Interviewer: The target is an HTH arsR-type domain-containing protein from Pseudomonadota: MDKNTAVIVFESLASGVRLDIFRLLVRAAPAGCVAGQIATELQLPPTNLSFHLKALTQAGLLTVEQEGRYMRYRANTDLMFGLVDYLTAECCSGVACTPLPADPDPAA

The starting design is a 76-residue minibinder: MSREEKMRELRRELEAMVELFVRMHKELGISADLLELVFEWAVIFLRRKMRVGASEEEMERLKEELKKELRRKMAQ

Predicted structure:
């Protein structure tokens, strides 16, 4: 995961409503939820929910699949693990992130 | 490495993440709720990466202890 993707993920989750949606879909994994279930569980107006689901999907945090007349949403857990991997490289990366002693430049 | 040494290393890494997240909250204004969510994922990720064989009870206790510390420090 690169810095730009990490910023997008943080910006997309910087909303109480979007955090609630994401947490709900993590709990519902692997099956996920259709939009009506999400709206009912979180007591959200459908148009309000639609905007948040679109934002989360565009950020890659959710996947969406059409099942007949329903849209089913799932949390992208791999993206969250990628975010943690990015953060641990910056915070906890010491010895494990040391570059290999290959010849990347001509100075050798 | 013994299981005990792996647990100490895991705790050390998670404590470093607590300090990072406190700074992210205070300096960048990142939501406390968001940082707690990401911390829960960090516990799972680092346990797997470091192959820590602790029991689920030990892991849950560690997670809840450090989440409490994170929340307390963010509120200071």
């Amino acid at each position: 995961m690169d810095k730009n993707t990490a910023v997008i993920v943080f910006e997309s989750l910087a909303s109480g409503v979007r955090l609630d949606i994401f947490r709900l879909l993590v709990r519902a994994a692997p099956a996920g939820c259709v939009a009506g279930q999400i709206a009912t569980e979180l007591q959200l107006p459908p148009t309000n929910l639609s905007f948040h689901l679109k934002a989360l999907t565009q950020a890659g945090l959710l996947t969406v699949e059409q099942e007949g007349r329903y849209m089913r949403y799932r949390a992208n857990t791999d993206l969250m693990f990628g975010l943690v991997d990015y953060l641990t490289a910056e915070c906890c990366s010491g010895v494990a992130c040391t570059p290999l002693p290959a010849d990347p430049d001509p100075a050798a | 490495m013994s299981r005990e040494e792996k647990m100490r290393e895991l705790r050390r890494e998670l404590e470093a993440m607590v300090e990072l997240f406190v700074r992210m909250h205070k300096e960048l204004g990142i939501s406390a709720d968001l940082l707690e969510l990401v911390f829960e994922w960090a516990v799972i990720f680092l346990r797997r990466k470091m192959r820590v064989g602790a029991s689920e009870e030990e892991m849950e206790r560690l997670k809840e202890e450090l989440k409490k510390e994170l929340r307390r420090k963010m509120a200071q």

How does it sit?

Designer: Its second helix lies across a mostly hydrophobic, helical surface. Binder Trp41 meets target Val26, Thr77, Met80 and Phe81, and binder Glu40 forms a salt bridge with target Arg23. The first helix covers target Phe10, Leu87, Thr88, Cys91 and Cys92. All structures and binding effects here, however plausible, are computed, not measured.

Interviewer: Is a variant with p.Leu20Met, p.Val38His and p.Phe45Leu expected to keep, gain or lose binding?

Designer: Likely to lose binding. The original residues touch target Cys91, Leu83 and the patch around Phe81, respectively. The variant has no reliable pose, but polar histidine may suit target Leu83 poorly.

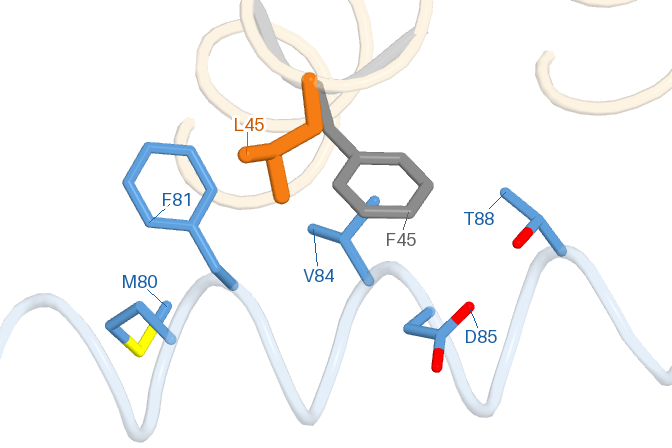
Here p.Phe45Leu is overlaid on the earlier pose, old side chain gray and new orange, with target Phe81, Val84 and Asp85 in blue. Dashes in these pictures mark polar contacts in a single prediction; a bond that most other predictions lack is treated as absent in the text.

Interviewer: Say what p.Met17Arg, p.Leu20Ala, p.Ala42Ile and p.Phe45Val do to the interaction.

Designer: They are predicted to loosen it. The new contacts are uncertain, though alanine and valine plausibly offer less surface to target Cys91 and Phe81 than the side chains they replace.

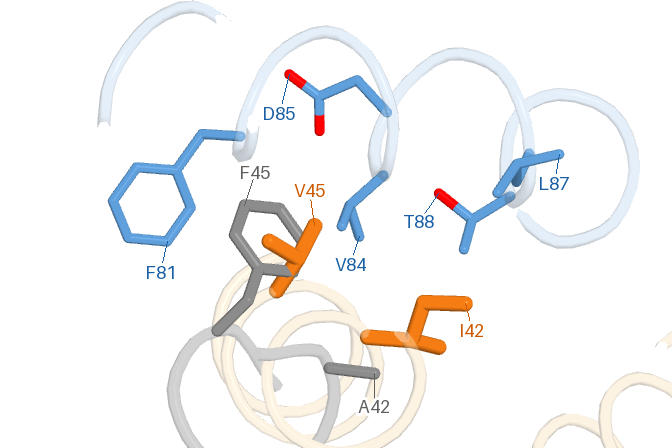
Substitutions p.Phe45Val and p.Ala42Ile appear with target Phe81, Val84 and Asp85.

Interviewer: Tell me whether p.Ile30Thr, p.Asp33Asn and p.Ala42Ile affect binding.

Designer: They seem to: predicted binding weakens, and no clear pose emerges. Binder Ala42 rests against target Val84, where isoleucine may be too bulky. Threonine may also weaken the loop's hydrophobic contact with target Phe10.

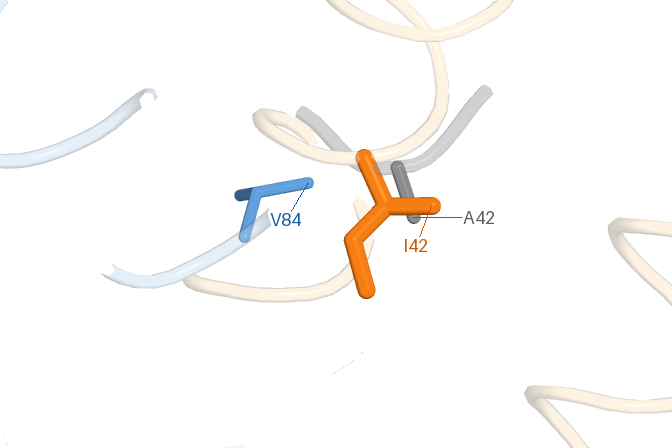
Substitution p.Ala42Ile appears with target Val84.

Interviewer: Is the version with p.Leu34Lys, p.Leu37Glu and p.Trp41Thr a better binder than the working design?

Designer: No, it is predicted to be poorer, and its placement is unsure. Charges replace the leucines on target Phe10 and Phe22, and the broad tryptophan ring goes, probably stripping away much hydrophobic packing.

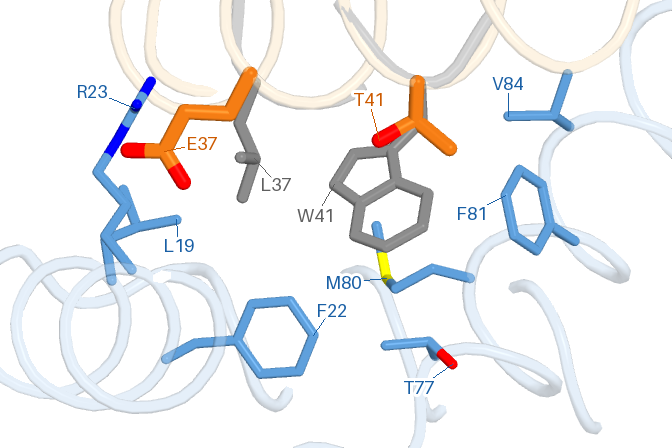
Overlaid on the earlier pose, p.Trp41Thr and p.Leu37Glu appear with target Phe22, Arg23, Met80 and Phe81.

Interviewer: Should p.Glu13Met, p.Asp33Val, p.Leu37Arg and p.Leu46Met keep, gain or lose binding?

Designer: Likely lose it. Binder Leu37 lies against target Phe22 and Arg23, so arginine there could bring like charges together. Without a dependable pose, that remains an inference.

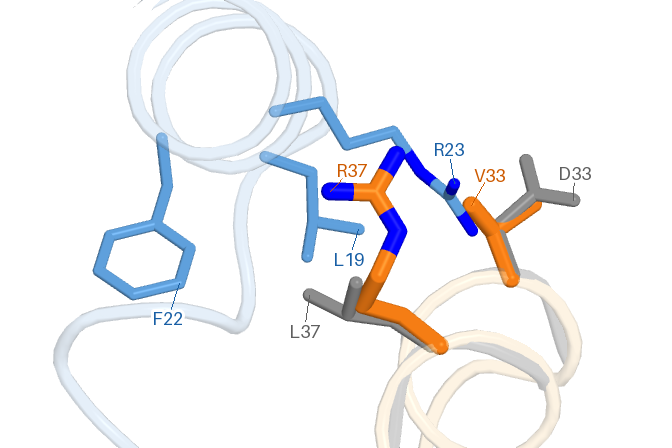
Overlaid on the earlier pose, p.Leu37Arg and p.Asp33Val appear with target Leu19, Phe22 and Arg23.

Interviewer: What do p.Met17Pro, p.Leu20Lys, p.Phe21Gln and p.Leu34Phe do to the interaction?

Designer: They loosen it in the prediction, leaving the pose unresolved. Proline may disrupt the first helix, while lysine and glutamine put polar groups where hydrophobic ones meet target Cys91 and Leu87.

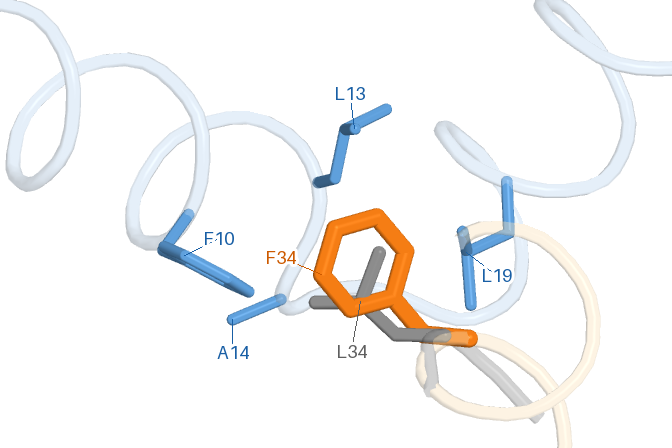
Overlaid on the earlier pose, p.Leu34Phe appears with target Phe10 and Leu13.

Interviewer: Do p.Glu13Ala, p.Leu20Ile and p.Phe45Pro affect binding?

Designer: Apparently: computed binding weakens. The variant cannot be placed with confidence, but proline removes the ring lying on target Phe81 and, lacking a backbone amide hydrogen, may distort the second helix.

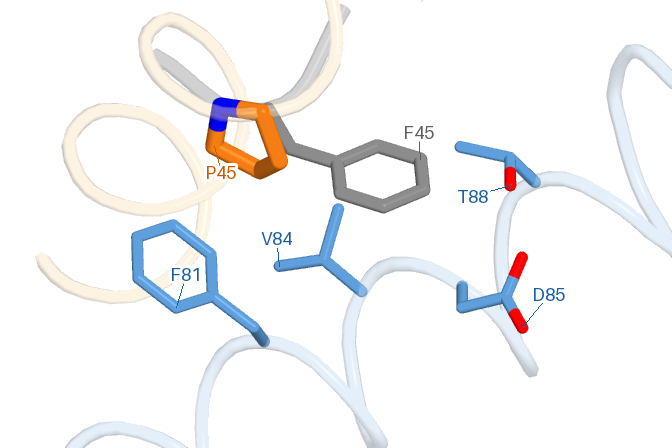
Overlaid on the earlier pose, p.Phe45Pro appears with target Phe81, Val84 and Asp85.

Interviewer: Do p.Leu20His, p.Phe21Gly, p.Ser31Asp and p.Ile44Val make a better binder?

Designer: No, a poorer one is expected, with no settled pose. Binder Phe21 covers target Leu87, and glycine probably gives up that packing while making the helix more flexible.

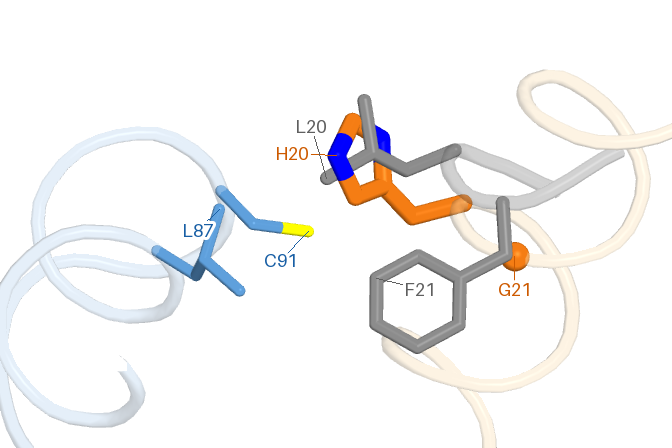
Substitutions p.Leu20His and p.Phe21Gly appear with target Leu87 and Cys91.

Interviewer: With p.Glu13Arg, p.Met17Glu, p.Asp33Tyr and p.Leu34Phe, is binding kept, gained or lost?

Designer: Some is likely lost. The new contacts are unclear, but phenylalanine may crowd target Phe10 and Leu13, and glutamate may replace methionine poorly against target Thr88.

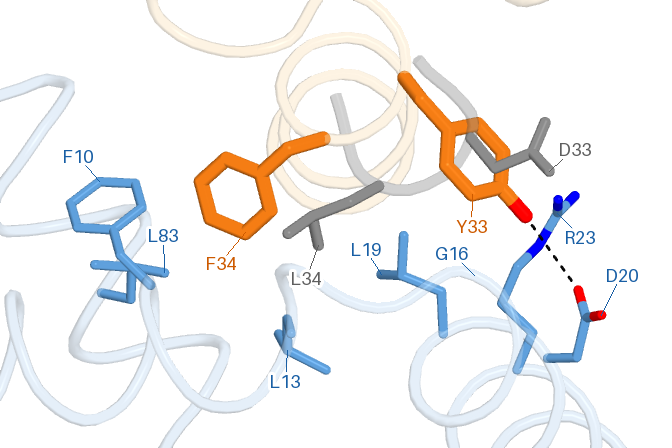
Substitutions p.Leu34Phe and p.Asp33Tyr appear with target Phe10, Leu13, Leu19 and Arg23.

Interviewer: Say what p.Leu34Gln, p.Glu36Phe and p.Leu37Lys do.

Designer: They loosen the modelled interaction, so the start remains the working design. No trustworthy pose results. Both leucines give way to polar residues, presumably costing packing on target Phe10 and Phe22, while phenylalanine arrives at a position with no consistent target contact.

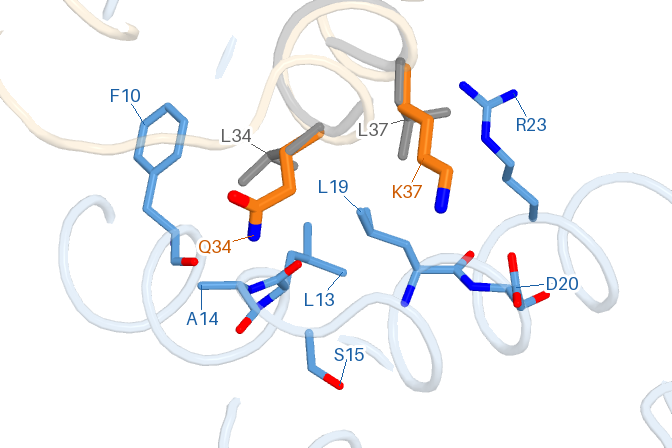
Overlaid on the earlier pose, p.Leu37Lys and p.Leu34Gln appear with target Phe10, Leu13 and Arg23.

Interviewer: Tell me whether p.Leu34Val, p.Phe45His and p.Leu46Arg affect binding.

Designer: They seem to: predicted binding improves greatly, and all three enter the working design. Binder His45 keeps the packing on target Phe81, Val84 and Asp85 and adds a hydrogen bond to that aspartate, which phenylalanine's ring cannot donate. Binder Lys49 gains a salt bridge to the same aspartate.

Binder Val34 still meets target Phe10 and Leu13, while binder Arg46 only grazes target Thr88, where leucine packed. Better pairing of the acidic group is a plausible cause, but this step isolates no single substitution.

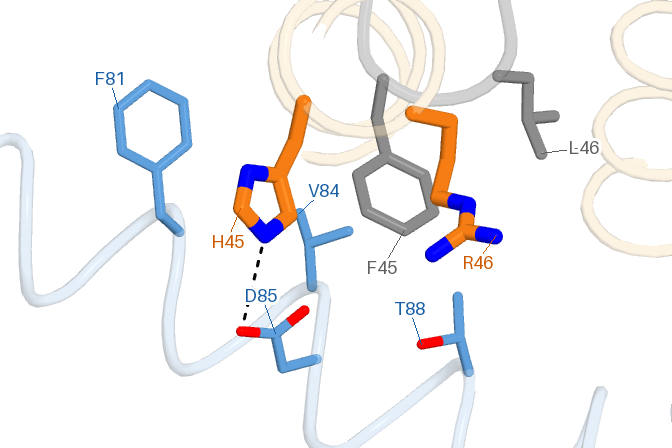
Substitutions p.Phe45His and p.Leu46Arg appear with target Phe81, Val84, Asp85 and Thr88.

Interviewer: Is the version with p.Glu19Pro, p.Ile30Pro, p.Glu40Leu and p.Ala42Gly better than this working design?

Designer: No, it is predicted to bind far more poorly, with no convincing pose. Leucine cannot keep the salt bridge to target Arg23, and glycine removes the methyl group against target Val84. Proline may also bend the first helix.

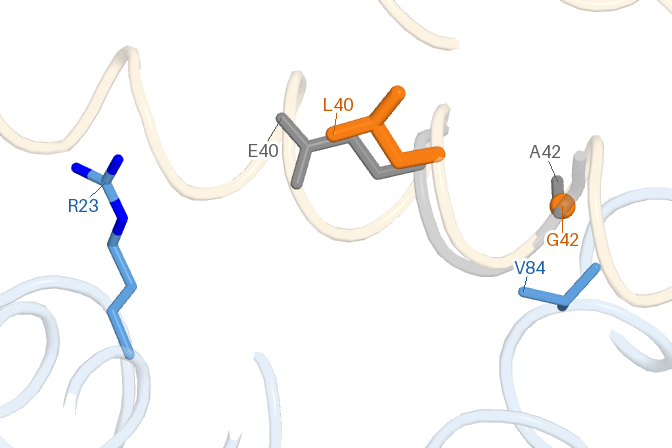
Substitutions p.Ala42Gly and p.Glu40Leu appear with target Arg23 and Val84.

Interviewer: Should p.Arg8Lys, p.Leu20Met and p.Glu40Lys keep, gain or lose binding?

Designer: Likely lose it. Binder Met20 settles on target Leu87, which leucine only brushed, but binder Lys40 puts a positive charge beside target Arg23 in place of the salt bridge. Binder Leu37 also loses target Leu13 and Arg23, and binder Trp41 loses target Phe22. Repulsion may outweigh the added packing.

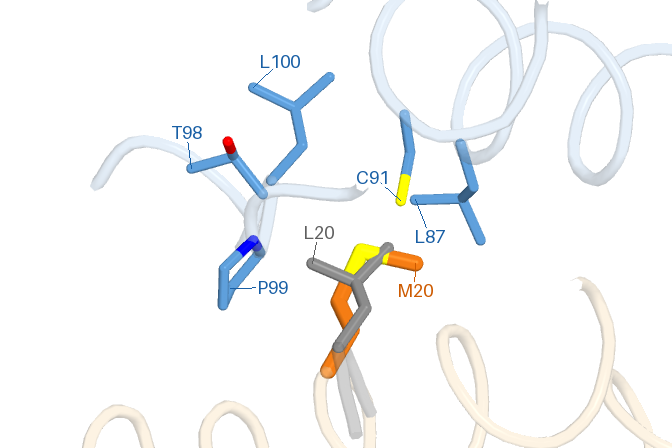
Substitution p.Leu20Met appears with target Leu87 and Cys91.

Interviewer: What do p.Leu20Trp, p.Val38Met, p.Ala42Tyr and p.His45Leu do to the interaction?

Designer: They are expected to loosen it sharply. Leucine cannot make histidine's hydrogen bond to target Asp85, and the larger side chains may crowd target Leu83, Val84 and Leu87, though the pose is too uncertain to tell.

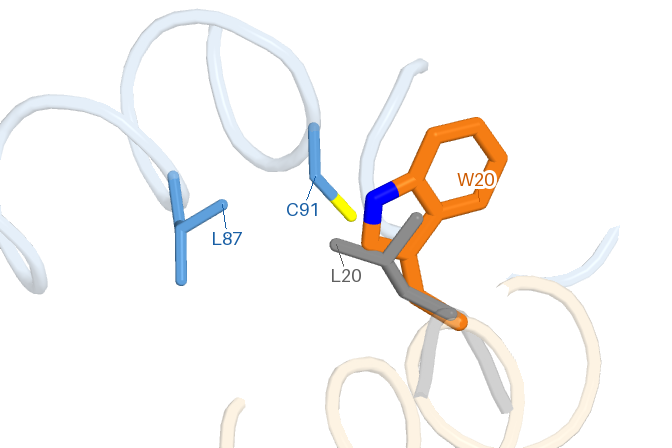
Overlaid on the earlier pose, p.Leu20Trp appears with target Leu87 and Cys91.

Interviewer: Do p.Ala16Gly, p.Leu20Val and p.Val34Lys affect binding?

Designer: It seems so: modelled binding weakens greatly, and the placement is unreliable. Binder Val34 sits on target Phe10 and Leu13, where burying a charge is probably costly. Glycine and valine also favor helices less than the residues they replace.

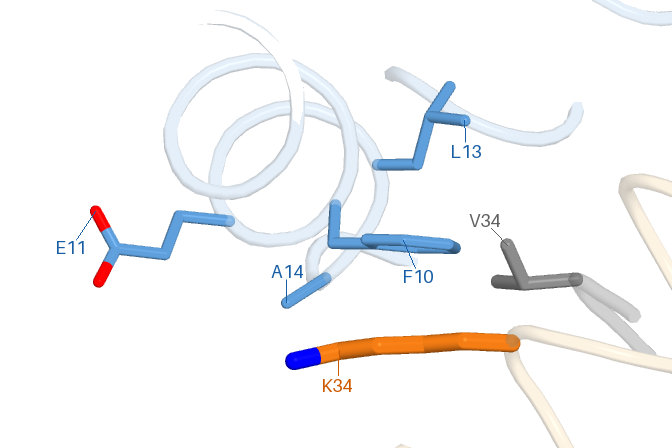
Substitution p.Val34Lys appears with target Phe10 and Leu13.

Interviewer: Do p.Met1Pro, p.Met17Leu, p.Trp41Phe and p.Lys67Leu make a better binder?

Designer: Yes, a far better one by prediction, and all four join the working design. Binder Phe41 keeps tryptophan's partners, target Phe22, Val26, Thr77, Met80 and Phe81, and binder Leu17 stays on target Thr88. Binder Leu37 trades target Leu13 and Leu19 for Met80.

The smaller ring may fit this hydrophobic patch more snugly. Binder positions 1 and 67 have no lasting target contact before or after, but could affect the binder's fold, so the credit cannot be assigned.

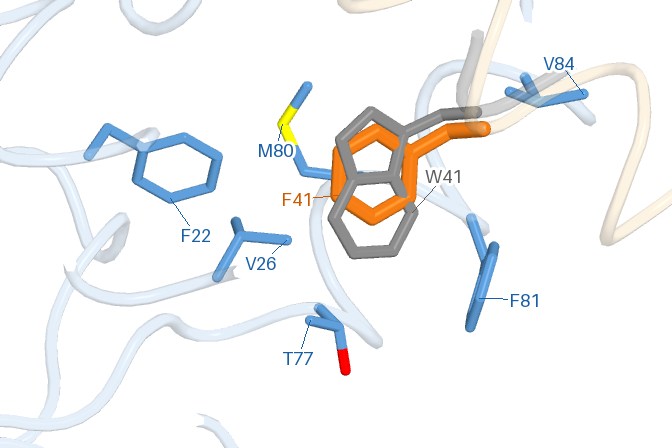
Substitution p.Trp41Phe appears with target Phe22, Val26, Thr77, Met80 and Phe81.

Interviewer: Would p.Ala16Trp, p.Phe21Met and p.Leu37Trp keep, gain or lose binding?

Designer: Likely lose a great deal. Binder Trp16 reaches target Leu87, Glu90, Cys91 and Cys97, but binder Met21 only skims target Leu87. Binder Trp37 meets target Arg23 and Val26, giving up Phe22 and Met80. The pose shifts and binder Glu40 loses its salt bridge, suggesting that the added bulk displaces more useful contacts.

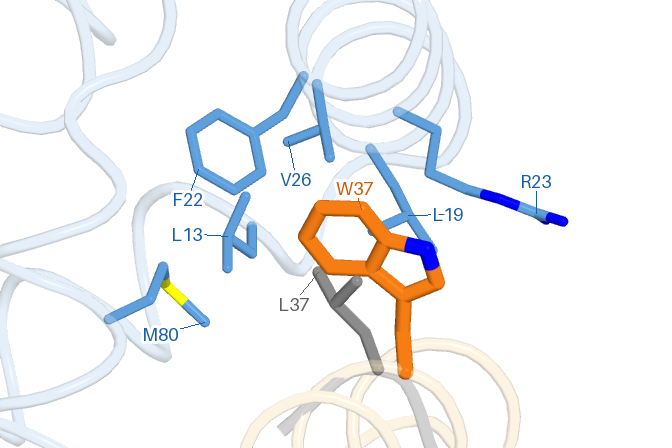
Substitution p.Leu37Trp appears with target Phe22, Arg23, Val26 and Met80.

Interviewer: Say what p.Glu9Ala, p.Val34Leu, p.Phe41Met and p.Glu69Lys do.

Designer: They loosen the predicted interaction. Binder Met41 misses target Phe22 and Val26, which the ring reached, and binder Leu37 and Ile44 lose target Met80 and Phe81, respectively. Binder Leu34 adds target Leu19, and binder Asp33 gains a backbone hydrogen bond with target Arg23, but these apparently do not compensate.

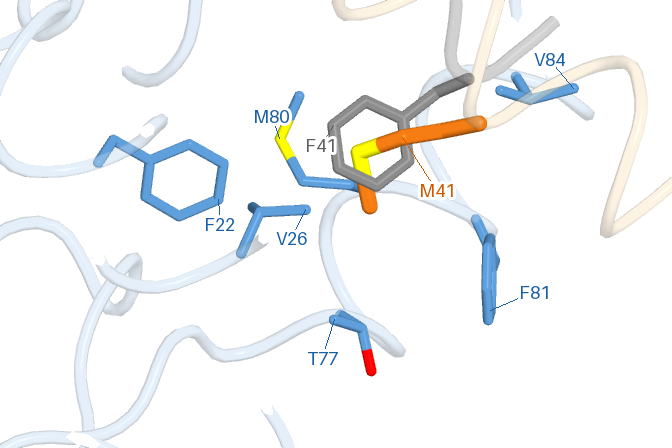
Substitution p.Phe41Met appears with target Phe22, Val26, Met80 and Phe81.

Interviewer: Tell me whether p.Leu37Val, p.Glu40Gln and p.Phe41Tyr affect binding.

Designer: They seem to: computed binding weakens greatly. The binder's shorter Val37 loses target Met80, and its neutral Gln40 loses the salt bridge to target Arg23. Binder Tyr41 keeps phenylalanine's partners, so the contacts do not show whether its hydroxyl carries a cost.

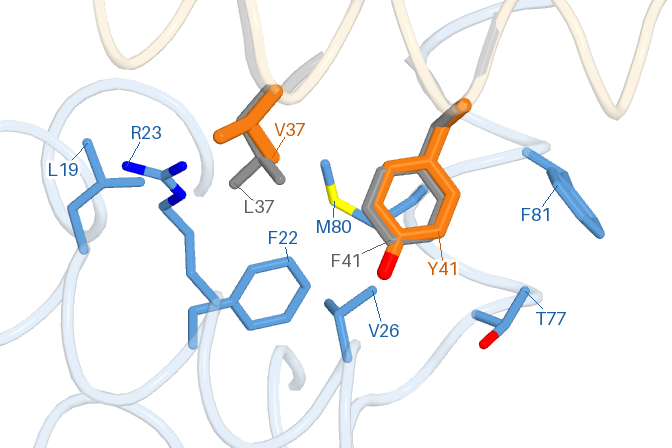
Substitutions p.Phe41Tyr and p.Leu37Val appear with target Phe22, Arg23, Met80 and Phe81.

Interviewer: Which design is best overall?

Designer: The one carrying p.Leu34Val, p.Phe45His and p.Leu46Arg together with p.Met1Pro, p.Met17Leu, p.Trp41Phe and p.Lys67Leu. It is predicted to bind far better than the start, with a confidently modelled interface.

Its sequence is: PSREEKMRELRRELEALVELFVRMHKELGISADVLELVFEFAVIHRRRKMRVGASEEEMERLKEELLKELRRKMAQ

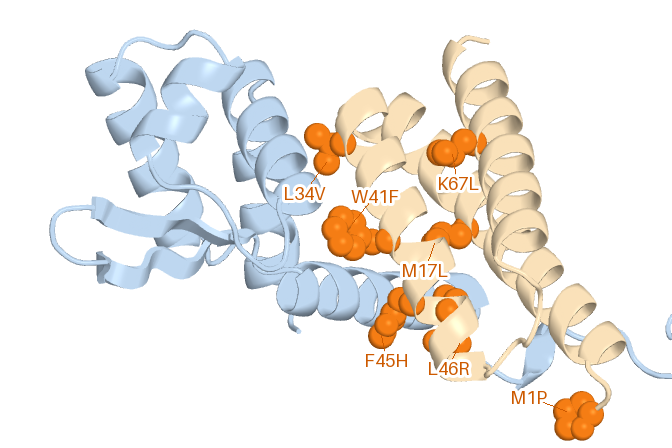
The whole final complex shows the target pale blue and the binder pale orange, with side chains that differ from the start as orange spheres.

Interviewer: What does this target want from a binder?

Designer: The predictions favor a closely fitted hydrophobic face on the second helix. Binder Phe41 spans the target patch that includes Phe22, Met80 and Phe81, with binder Leu37 beside it. Compact side chains suit the neighboring sites: binder Val34 on target Phe10 and Leu13, binder Val38 on target Phe10 and Leu83, and binder Ala42 on target Val84. The first helix adds hydrophobic Leu17, Leu20 and Phe21 against target Thr88, Cys91 and Leu87.

They also favor partners for the target's charges: binder Glu40 for target Arg23, and binder His45 and Lys49 for target Asp85.

They disfavor charges at binder positions 34 and 37, losing the acid at 40, extra bulk at 37 or 42, and proline or glycine within the helices. Because every step combines substitutions, each of these preferences is an inference.